# A nanobody against a DUF192 protein, mutation by mutation

The target is a DUF192 domain-containing protein from Pseudomonadota, and its sequence here may cover just one domain.

Target sequence: MHFDQINKYQLGFKLTLVTAALGLAACVSNAAGPGQSELATLDVRVGEHHVKAELANTDLSRQIGLMNRKELGKNSGMLFVFNRSETQCMWMKNTLIDLDVAFADPSGRILNIEQMKAGTADIHCSSGNAKLALEMNRNWFSKHGVVAGERLHVPEQAMDTQE

Starting nanobody: DVQLVESGGGLVQPGGSLRLSCAASESIFSGSTMAWYRQGPGEQRELVAVITSDGDAAYADSVKGRFTISRDNAKNMVYLLMSNLRPEDTAVYYCNRYLGYPWGQGTQVTVSS

Structure prediction before any mutation:
Amino acid sequence: MHFDQINKYQLGFKLTLVTAALGLAACVSNAAGPGQSELATLDVRVGEHHVKAELANTDLSRQIGLMNRKELGKNSGMLFVFNRSETQCMWMKNTLIDLDVAFADPSGRILNIEQMKAGTADIHCSSGNAKLALEMNRNWFSKHGVVAGERLHVPEQAMDTQE
Amino acid sequence: DVQLVESGGGLVQPGGSLRLSCAASESIFSGSTMAWYRQGPGEQRELVAVITSDGDAAYADSVKGRFTISRDNAKNMVYLLMSNLRPEDTAVYYCNRYLGYPWGQGTQVTVSS
């Protein structure tokens, strides 16, 4: 812990931030099964449309996804970035809202779009080698005329995973 | 430092059964959704089955009704019971965390008449 290098080393002490650690521990047992706080977001352009996507680029964030979220903003979603471009499969266990998913290759070209029903265990897979998946509210892609062959425009720096 | 070890593969006739085992390190296994994947000759790796830490499971359509995933949380073990095997089930089988990396060596399953 190197907070003490910042303000002439008077952060009110870090003392291993025992208080902070205890505070984190106090917040851990929330609740509603596996879930995660809102992740960092980025702007993703899909055709002519812009979405605010939370970035799931670690093993844990991808595994949790949108589980236990009770709602998702009209143009909000989650962008999954995978370690490799290969067939990717997803499911809706512990996911409380209906979602659609667009699987895309490394260039951002959408391979296929799947409708996923809340709470189901059905497995939904990309039709080819996907590097990306964008999850949105049910019918978002169809309402905006987005089909396979269209491109997700993702900032280059977001294409890296935590490997 | 070995984190995932798959075993139990082999040569089996169509209609036969095998039980695959996966030993995972506690750091991979504890609290995680675990999965079996497979990669056939010249094919991409695909998800076969998943199981949550509390035992809820799901299957790819190609194996529903024939394969059963299970886990032993006390031993950090995941299993895949494969029944009524078909030639298209021939693959190297891998276990991991759902959407996890890196991969173990896998275990070869060959279904041949």

The site on the target includes a helix bearing Asp59, Leu60, Arg62 and Gln63, strands bearing Phe82, Cys89, Met90 and Trp91, and loops bearing Arg84, Lys93 and Ala121 through Ile123. Numbering is sequential along each chain and follows no antibody scheme. Every structure and binding outcome here comes from computation, not experiment.

Each mutant is made from the working design, the best one so far. Mutated residues always belong to the nanobody, whose binding loops are CDR1, CDR2 and CDR3.

## The Arg84 edge and the Trp91 patch

The first mutant changes Ser32 to Asn in CDR1 and Tyr101 to Gly in CDR3. Ser32 only grazes the target's Gln63, while Tyr101 rests against its Asn83 and Arg84. Computed binding is about the same, and the starting design stays.

Asn32 remains marginal. Gly101 makes a backbone hydrogen bond to target Asp59, but the ring's contacts are gone and the nanobody's Leu99 leaves target Phe82. Gain and losses may cancel.

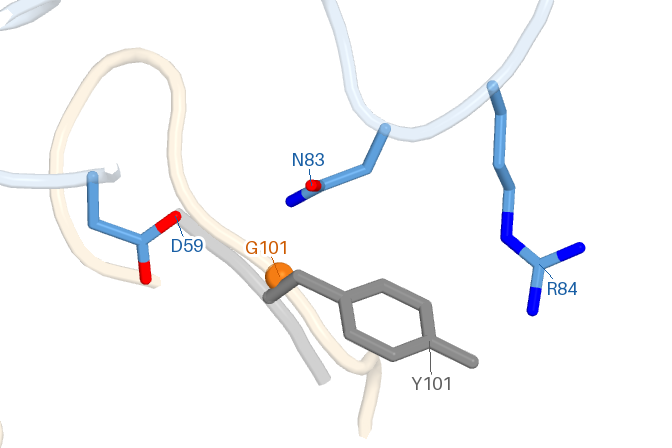
Tyr101 to Gly, with the old side chain in gray, the new residue in orange, and target Asp59, Asn83 and Arg84 in blue. Throughout, dashed lines are the polar contacts of just the one model drawn; only those that persist from model to model count as bonds in the text.

In CDR2, Val50 to Ile is paired with Ala58 to Gly. Both old residues lie against the target's Trp91, and Ala58 also meets its Ala121 and Ile123. Computed binding goes up, and this becomes the working design.

Ile50 still contacts Trp91, while Gly58 hardly reaches the patch. The larger isoleucine may fit the ring better, or removing the methyl at 58 may relieve crowding; the contacts do not settle which.

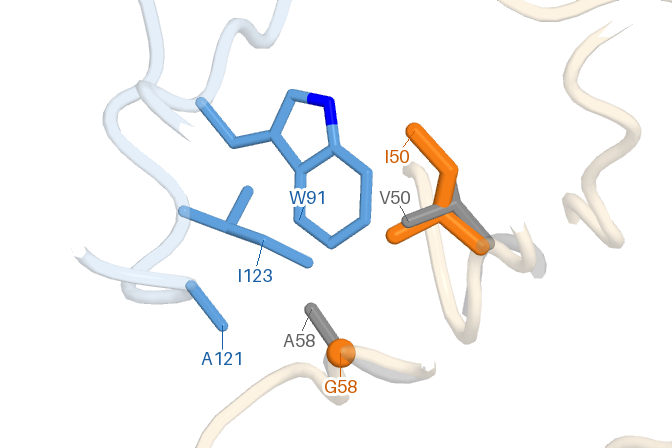
Ala58 to Gly and Val50 to Ile beside target Trp91, Ala121 and Ile123.

Next come Thr33 to Ile and Tyr101 to Glu. Thr33 skims the target's Gln63 and Trp91, and Tyr101 lies on its Asn83 and Arg84. Computed binding holds steady, so neither is kept.

Ile33 stays peripheral. Glu101 keeps the Asn83 contact and forms a salt bridge with Arg84, but it also sits near target Glu163, whose like charge may offset the attraction.

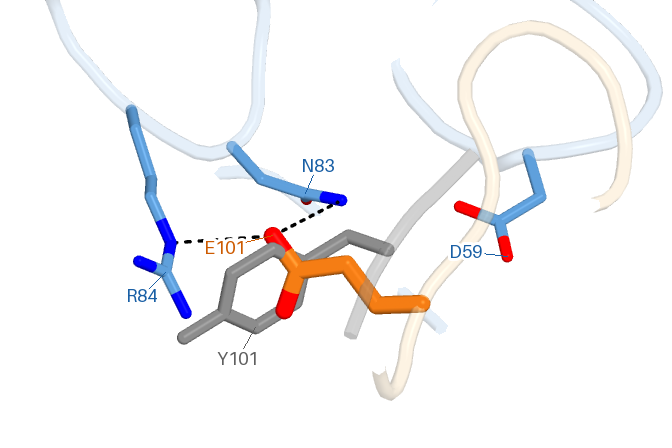
Tyr101 to Glu near target Asp59, Asn83 and Arg84.

Tyr101 to Glu appears again, now with Gly58 to Phe. The tyrosine contacts target Asn83 and Arg84, and the glycine just brushes target Trp91, Ala121 and Ile123. Computed binding falls sharply, and the mutant is dropped.

No reliable bound arrangement emerges, so there are no new contacts to read. Since Glu101 is tolerated in the previous mutant, suspicion falls on the phenyl ring, which may not fit at 58.

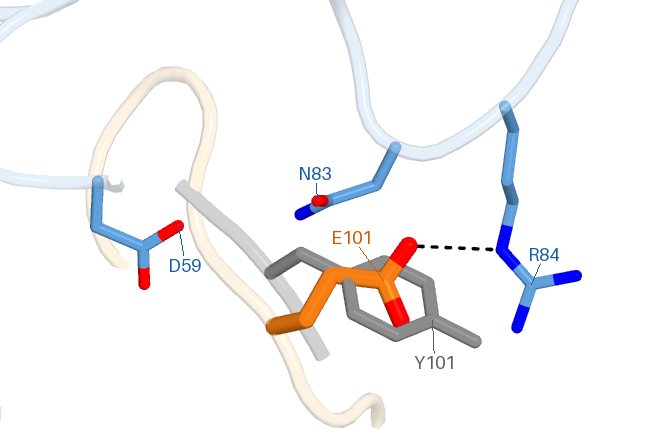
Tyr101 to Glu, shown with target Asp59, Asn83 and Arg84.

Another mutant replaces two glycines: Gly58 to Asp, at the fringe of the target's Trp91 patch, and Gly100 to Ile, in faint contact with its Asp59. The pair is computed to be strongly unfavorable, and both glycines stay.

The modelled complex is again too uncertain to interpret. Asp58 could bring charge to a largely nonpolar patch near target Asp122, or the branched Ile100 could deny CDR3 a backbone shape that glycine allows.

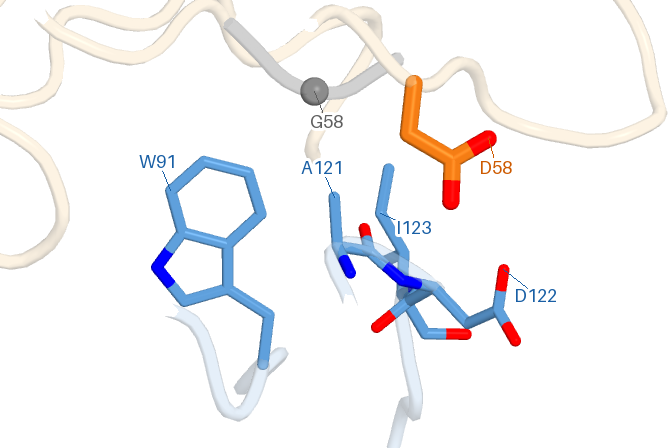
Gly58 to Asp near target Trp91, Ala121, Asp122 and Ile123.

## Around the target's Phe82 and Lys93

Thr33 to Ser comes with Leu99 to Lys. Thr33 lightly touches target Gln63 and Trp91, and Leu99 nestles against target Arg62 and Phe82. Computed binding goes down, leaving the working design as it is.

Yet contacts are added. Ser33 makes a backbone hydrogen bond with Gln63, and the nanobody's Ile50 reaches target Ile123. Lys99 keeps leucine's partners, adds target Met90 and hydrogen bonds to the Arg62 backbone. The cost of placing a positive charge beside an arginine and nonpolar side chains probably outweighs these gains.

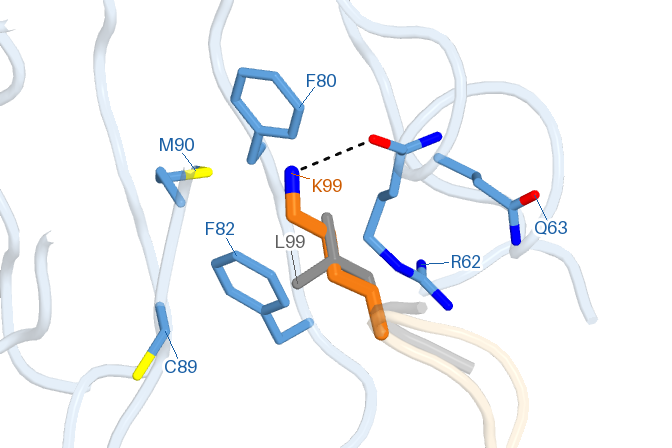
Leu99 to Lys among target Arg62, Gln63, Phe80, Phe82, Cys89 and Met90.

The following mutant carries Asp56 to Tyr and Tyr101 to Arg. Asp56 forms a salt bridge with the target's Lys93, while Tyr101 leans on its Asn83 and Arg84. There is a large drop in computed binding, and neither mutation goes forward.

The prediction cannot place this nanobody with confidence. Electrostatics could implicate either change, since Tyr56 cannot form the salt bridge and Arg101 may be repelled by Arg84.

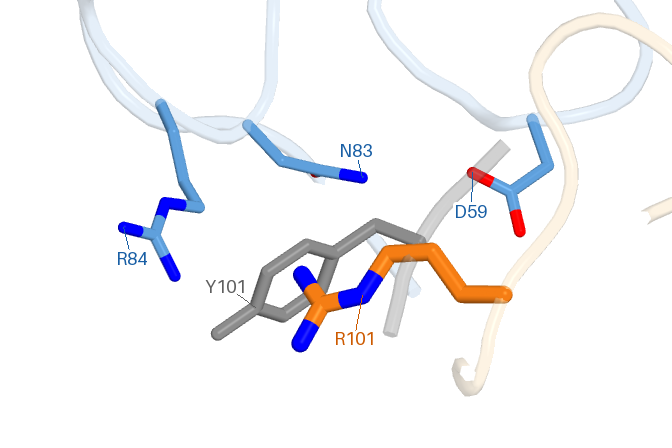
Tyr101 to Arg beside target Asp59, Asn83 and Arg84.

Ser32 to Asp is then combined with Thr52 to Trp. Ser32 scarcely meets target Gln63, and Thr52 sits against target Trp91. The combination is computed to be unfavorable and is set aside.

Trp52 spans Trp91 and target Lys93, which gains a salt bridge from the nanobody's Asp54. Asp32 hydrogen bonds to target His2, at a chain end that may be too mobile to help. These contacts do not explain the decline.

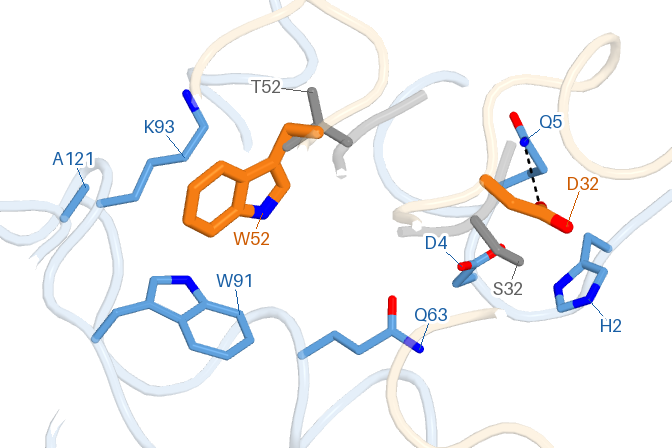
Thr52 to Trp and Ser32 to Asp, with target residues including His2, Gln63, Trp91 and Lys93.

## The helix and the neighboring strands

Within CDR3, Tyr98 to Phe accompanies Leu99 to Phe. Tyr98 lies against the target's Gln63, Met90 and Trp91 and hydrogen bonds to the Trp91 backbone; Leu99 contacts target Arg62 and Phe82. Computed binding is essentially unchanged, as is the working design.

Phe99 extends its contacts to Gln63 and Met90. Phe98 touches target Cys89 and has a backbone hydrogen bond with Gln63, but gives up tyrosine's packing and its bond to Trp91. A gain at 99 may be masking a loss at 98.

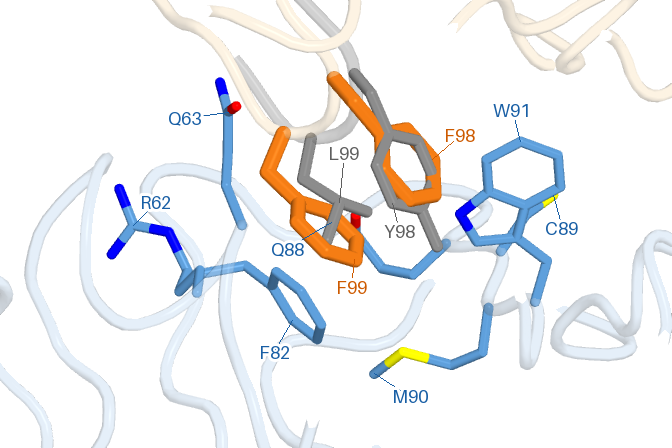
Leu99 to Phe and Tyr98 to Phe against target Arg62, Gln63, Phe82, Cys89, Met90 and Trp91.

Ser32 to Tyr and Arg97 to Lys both face the target's helix. Ser32 grazes Gln63 there. Arg97, salt-bridged to target Asp59 in the starting model, now only skims Asp59 and Gln63. This pair is computed to be favorable, and both mutations enter the working design.

Tyr32 rests on target Leu60, and Lys97 lies against Asp59 and restores the salt bridge. The nonpolar contact, the charge pair or both could be responsible.

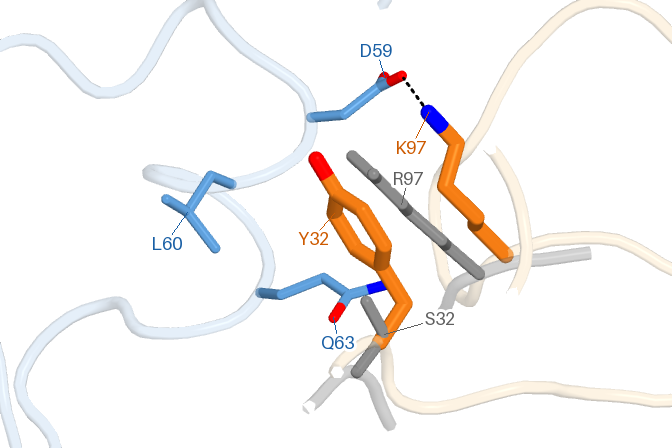
Arg97 to Lys and Ser32 to Tyr facing target Asp59, Leu60 and Gln63.

Now Tyr98 to Trp accompanies Leu99 to Phe. In this working design, Tyr98 contacts target Gln63 and Trp91, with backbone hydrogen bonds involving both and target Cys89. Leu99 still sits on target Arg62 and Phe82. Computed binding rises, making this the working design.

Trp98 loses the hydrogen bond to Trp91 but keeps the others, and it covers Gln63, Trp91 and target Met90. Phe99 adds Gln63 and Met90 to leucine's partners, and the nanobody's Tyr32 settles onto target Asp59 and Gln63. Unlike phenylalanine, tryptophan offers a hydrogen bond donor as well as a broad ring, which may explain the contrast with the Phe98 mutant. That comparison is imperfect, because positions 32 and 97 also differ.

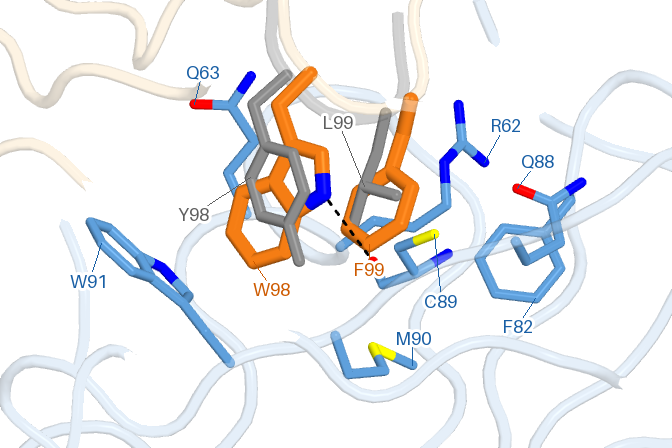
Leu99 to Phe and Tyr98 to Trp against target Arg62, Gln63, Phe82, Cys89, Met90 and Trp91.

The same positions change again, Trp98 to Tyr and Phe99 to Lys. Together the old rings cover the target's Arg62, Gln63, Phe82, Met90 and Trp91. Computed binding goes down steeply, so Trp98 and Phe99 remain.

Tyr98 regains its bond to the Trp91 backbone but packs only against that residue, and the nanobody's Tyr32 slips off target Asp59. Lys99 loses the Gln63 contact and bonds to the Arg62 backbone. Both mutants with Lys99 fare poorly, suggesting that this spot resists positive charge, though the smaller ring at 98 may share the blame.

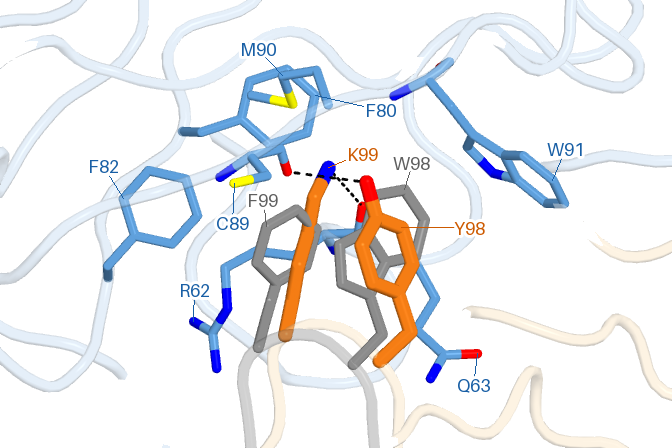
Phe99 to Lys and Trp98 to Tyr among target Arg62, Gln63, Phe82, Cys89, Met90 and Trp91.

## CDR2 and the surface around Trp91

Thr33 to Ser is next paired with Ala57 to Thr. Thr33 by now has a backbone hydrogen bond with target Gln63, and Ala57 is at the margin of target Trp91 and Ala121. The pair is computed to be about neutral and is not adopted.

Ser33 keeps the bond, which presumably has no need of threonine's methyl, and Thr57 stays marginal. The salt bridge from the nanobody's Asp56 to target Lys93 disappears, hinting that it is not essential.

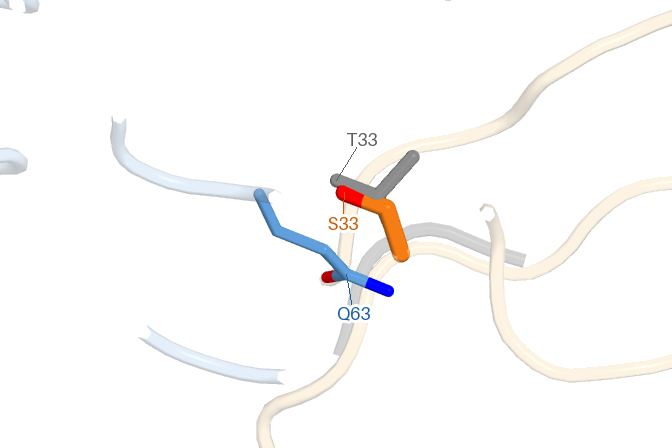
Thr33 to Ser beside target Gln63.

Gly58 to Asn comes with Tyr59 to Phe. Both old residues brush the target's Ile123, and Gly58 also skims its Trp91 and Ala121. Computed binding declines, and the working design stands.

Phe59 remains peripheral. Asn58 presses against Trp91 and Ala121 and hydrogen bonds to the Ala121 backbone. Elsewhere, the nanobody's Lys64 loses its salt bridge to target Asp122, and its Tyr32 leaves target Gln63. A larger side chain at 58 may shift the whole nanobody, consistent with the Phe58 and Asp58 mutants, although none changes that position alone.

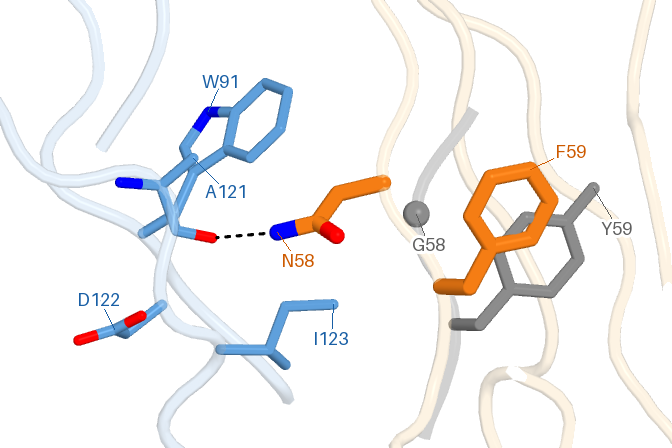
Gly58 to Asn and Tyr59 to Phe near target Trp91, Ala121, Asp122 and Ile123.

Ile50 to Thr and Phe99 to Tyr each introduce a hydroxyl. Ile50 contacts the target's Trp91, and Phe99 its Arg62, Gln63, Phe82 and Met90. The mutations are computed to be unfavorable and are not kept.

Thr50 still touches Trp91, and the nanobody's Gln44 gains hydrogen bonds to target Thr87 and Asn129. Tyr99 leaves Met90 and bonds to the backbone of target Cys89, while the nanobody's Trp98 loses its own bond there. Tyr99 may be competing with its neighbor, and Thr50 may offer too little nonpolar surface.

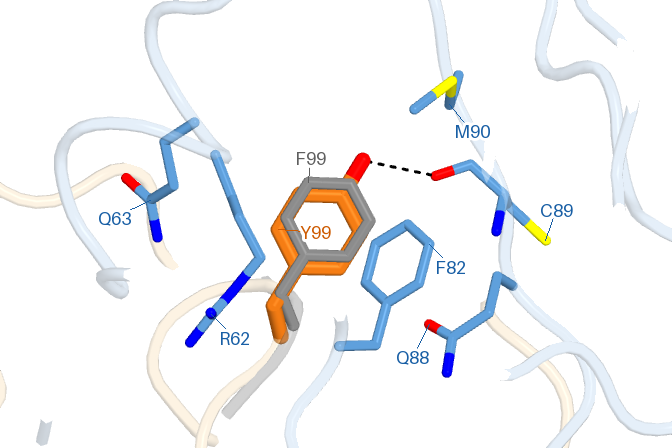
Phe99 to Tyr among target Arg62, Gln63, Phe82, Gln88, Cys89 and Met90.

## The interface as a whole

The best design carries Ser32 to Tyr, Val50 to Ile, Ala58 to Gly, Arg97 to Lys, Tyr98 to Trp and Leu99 to Phe. Its computed binding is far above that of the start, and its interface is predicted with confidence.

Final nanobody: DVQLVESGGGLVQPGGSLRLSCAASESIFSGYTMAWYRQGPGEQRELVAIITSDGDAGYADSVKGRFTISRDNAKNMVYLLMSNLRPEDTAVYYCNKWFGYPWGQGTQVTVSS

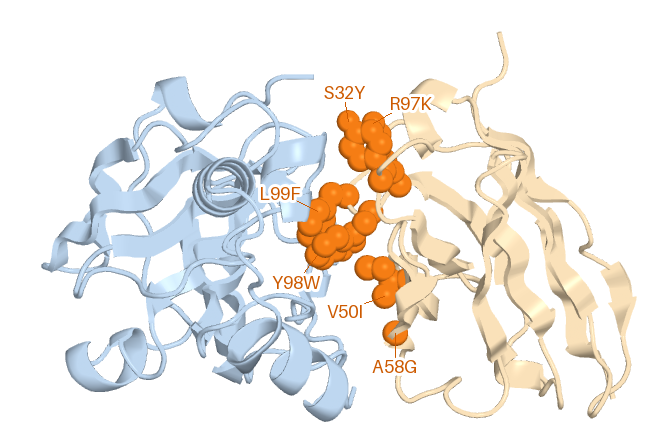
The final complex, with the target in pale blue, the nanobody in pale orange and side chains that differ from the start as orange spheres.

The predictions favor an aromatic core in CDR3: tryptophan at 98, covering target Gln63, Met90 and Trp91 while bonding to the Cys89 backbone, and a nonpolar ring at 99 against target Arg62, Phe82 and Met90. At the target's helix, they favor tyrosine at 32 over Leu60 together with lysine at 97 opposite Asp59. Beside target Trp91, they favor isoleucine at 50 together with glycine at 58.

Around this core, the nanobody retains Leu47 against target Cys89 and Ile123, Thr52 against Trp91, and salt bridges from its Asp56 and Lys64 to target Lys93 and Asp122, respectively. Position 101 appears to accept tyrosine, glycine or glutamate.

Because the mutations come in pairs, the cautions are inferences. The predictions argue most consistently against lysine at 99 and anything larger than alanine at 58. They also disfavor the mutants containing Tyr99 with Thr50, Trp52 with Asp32, and Arg101 with Tyr56. On this surface, an added hydrogen bond is a poor guide to computed binding when it brings charge among nonpolar residues or displaces a neighbor's contact.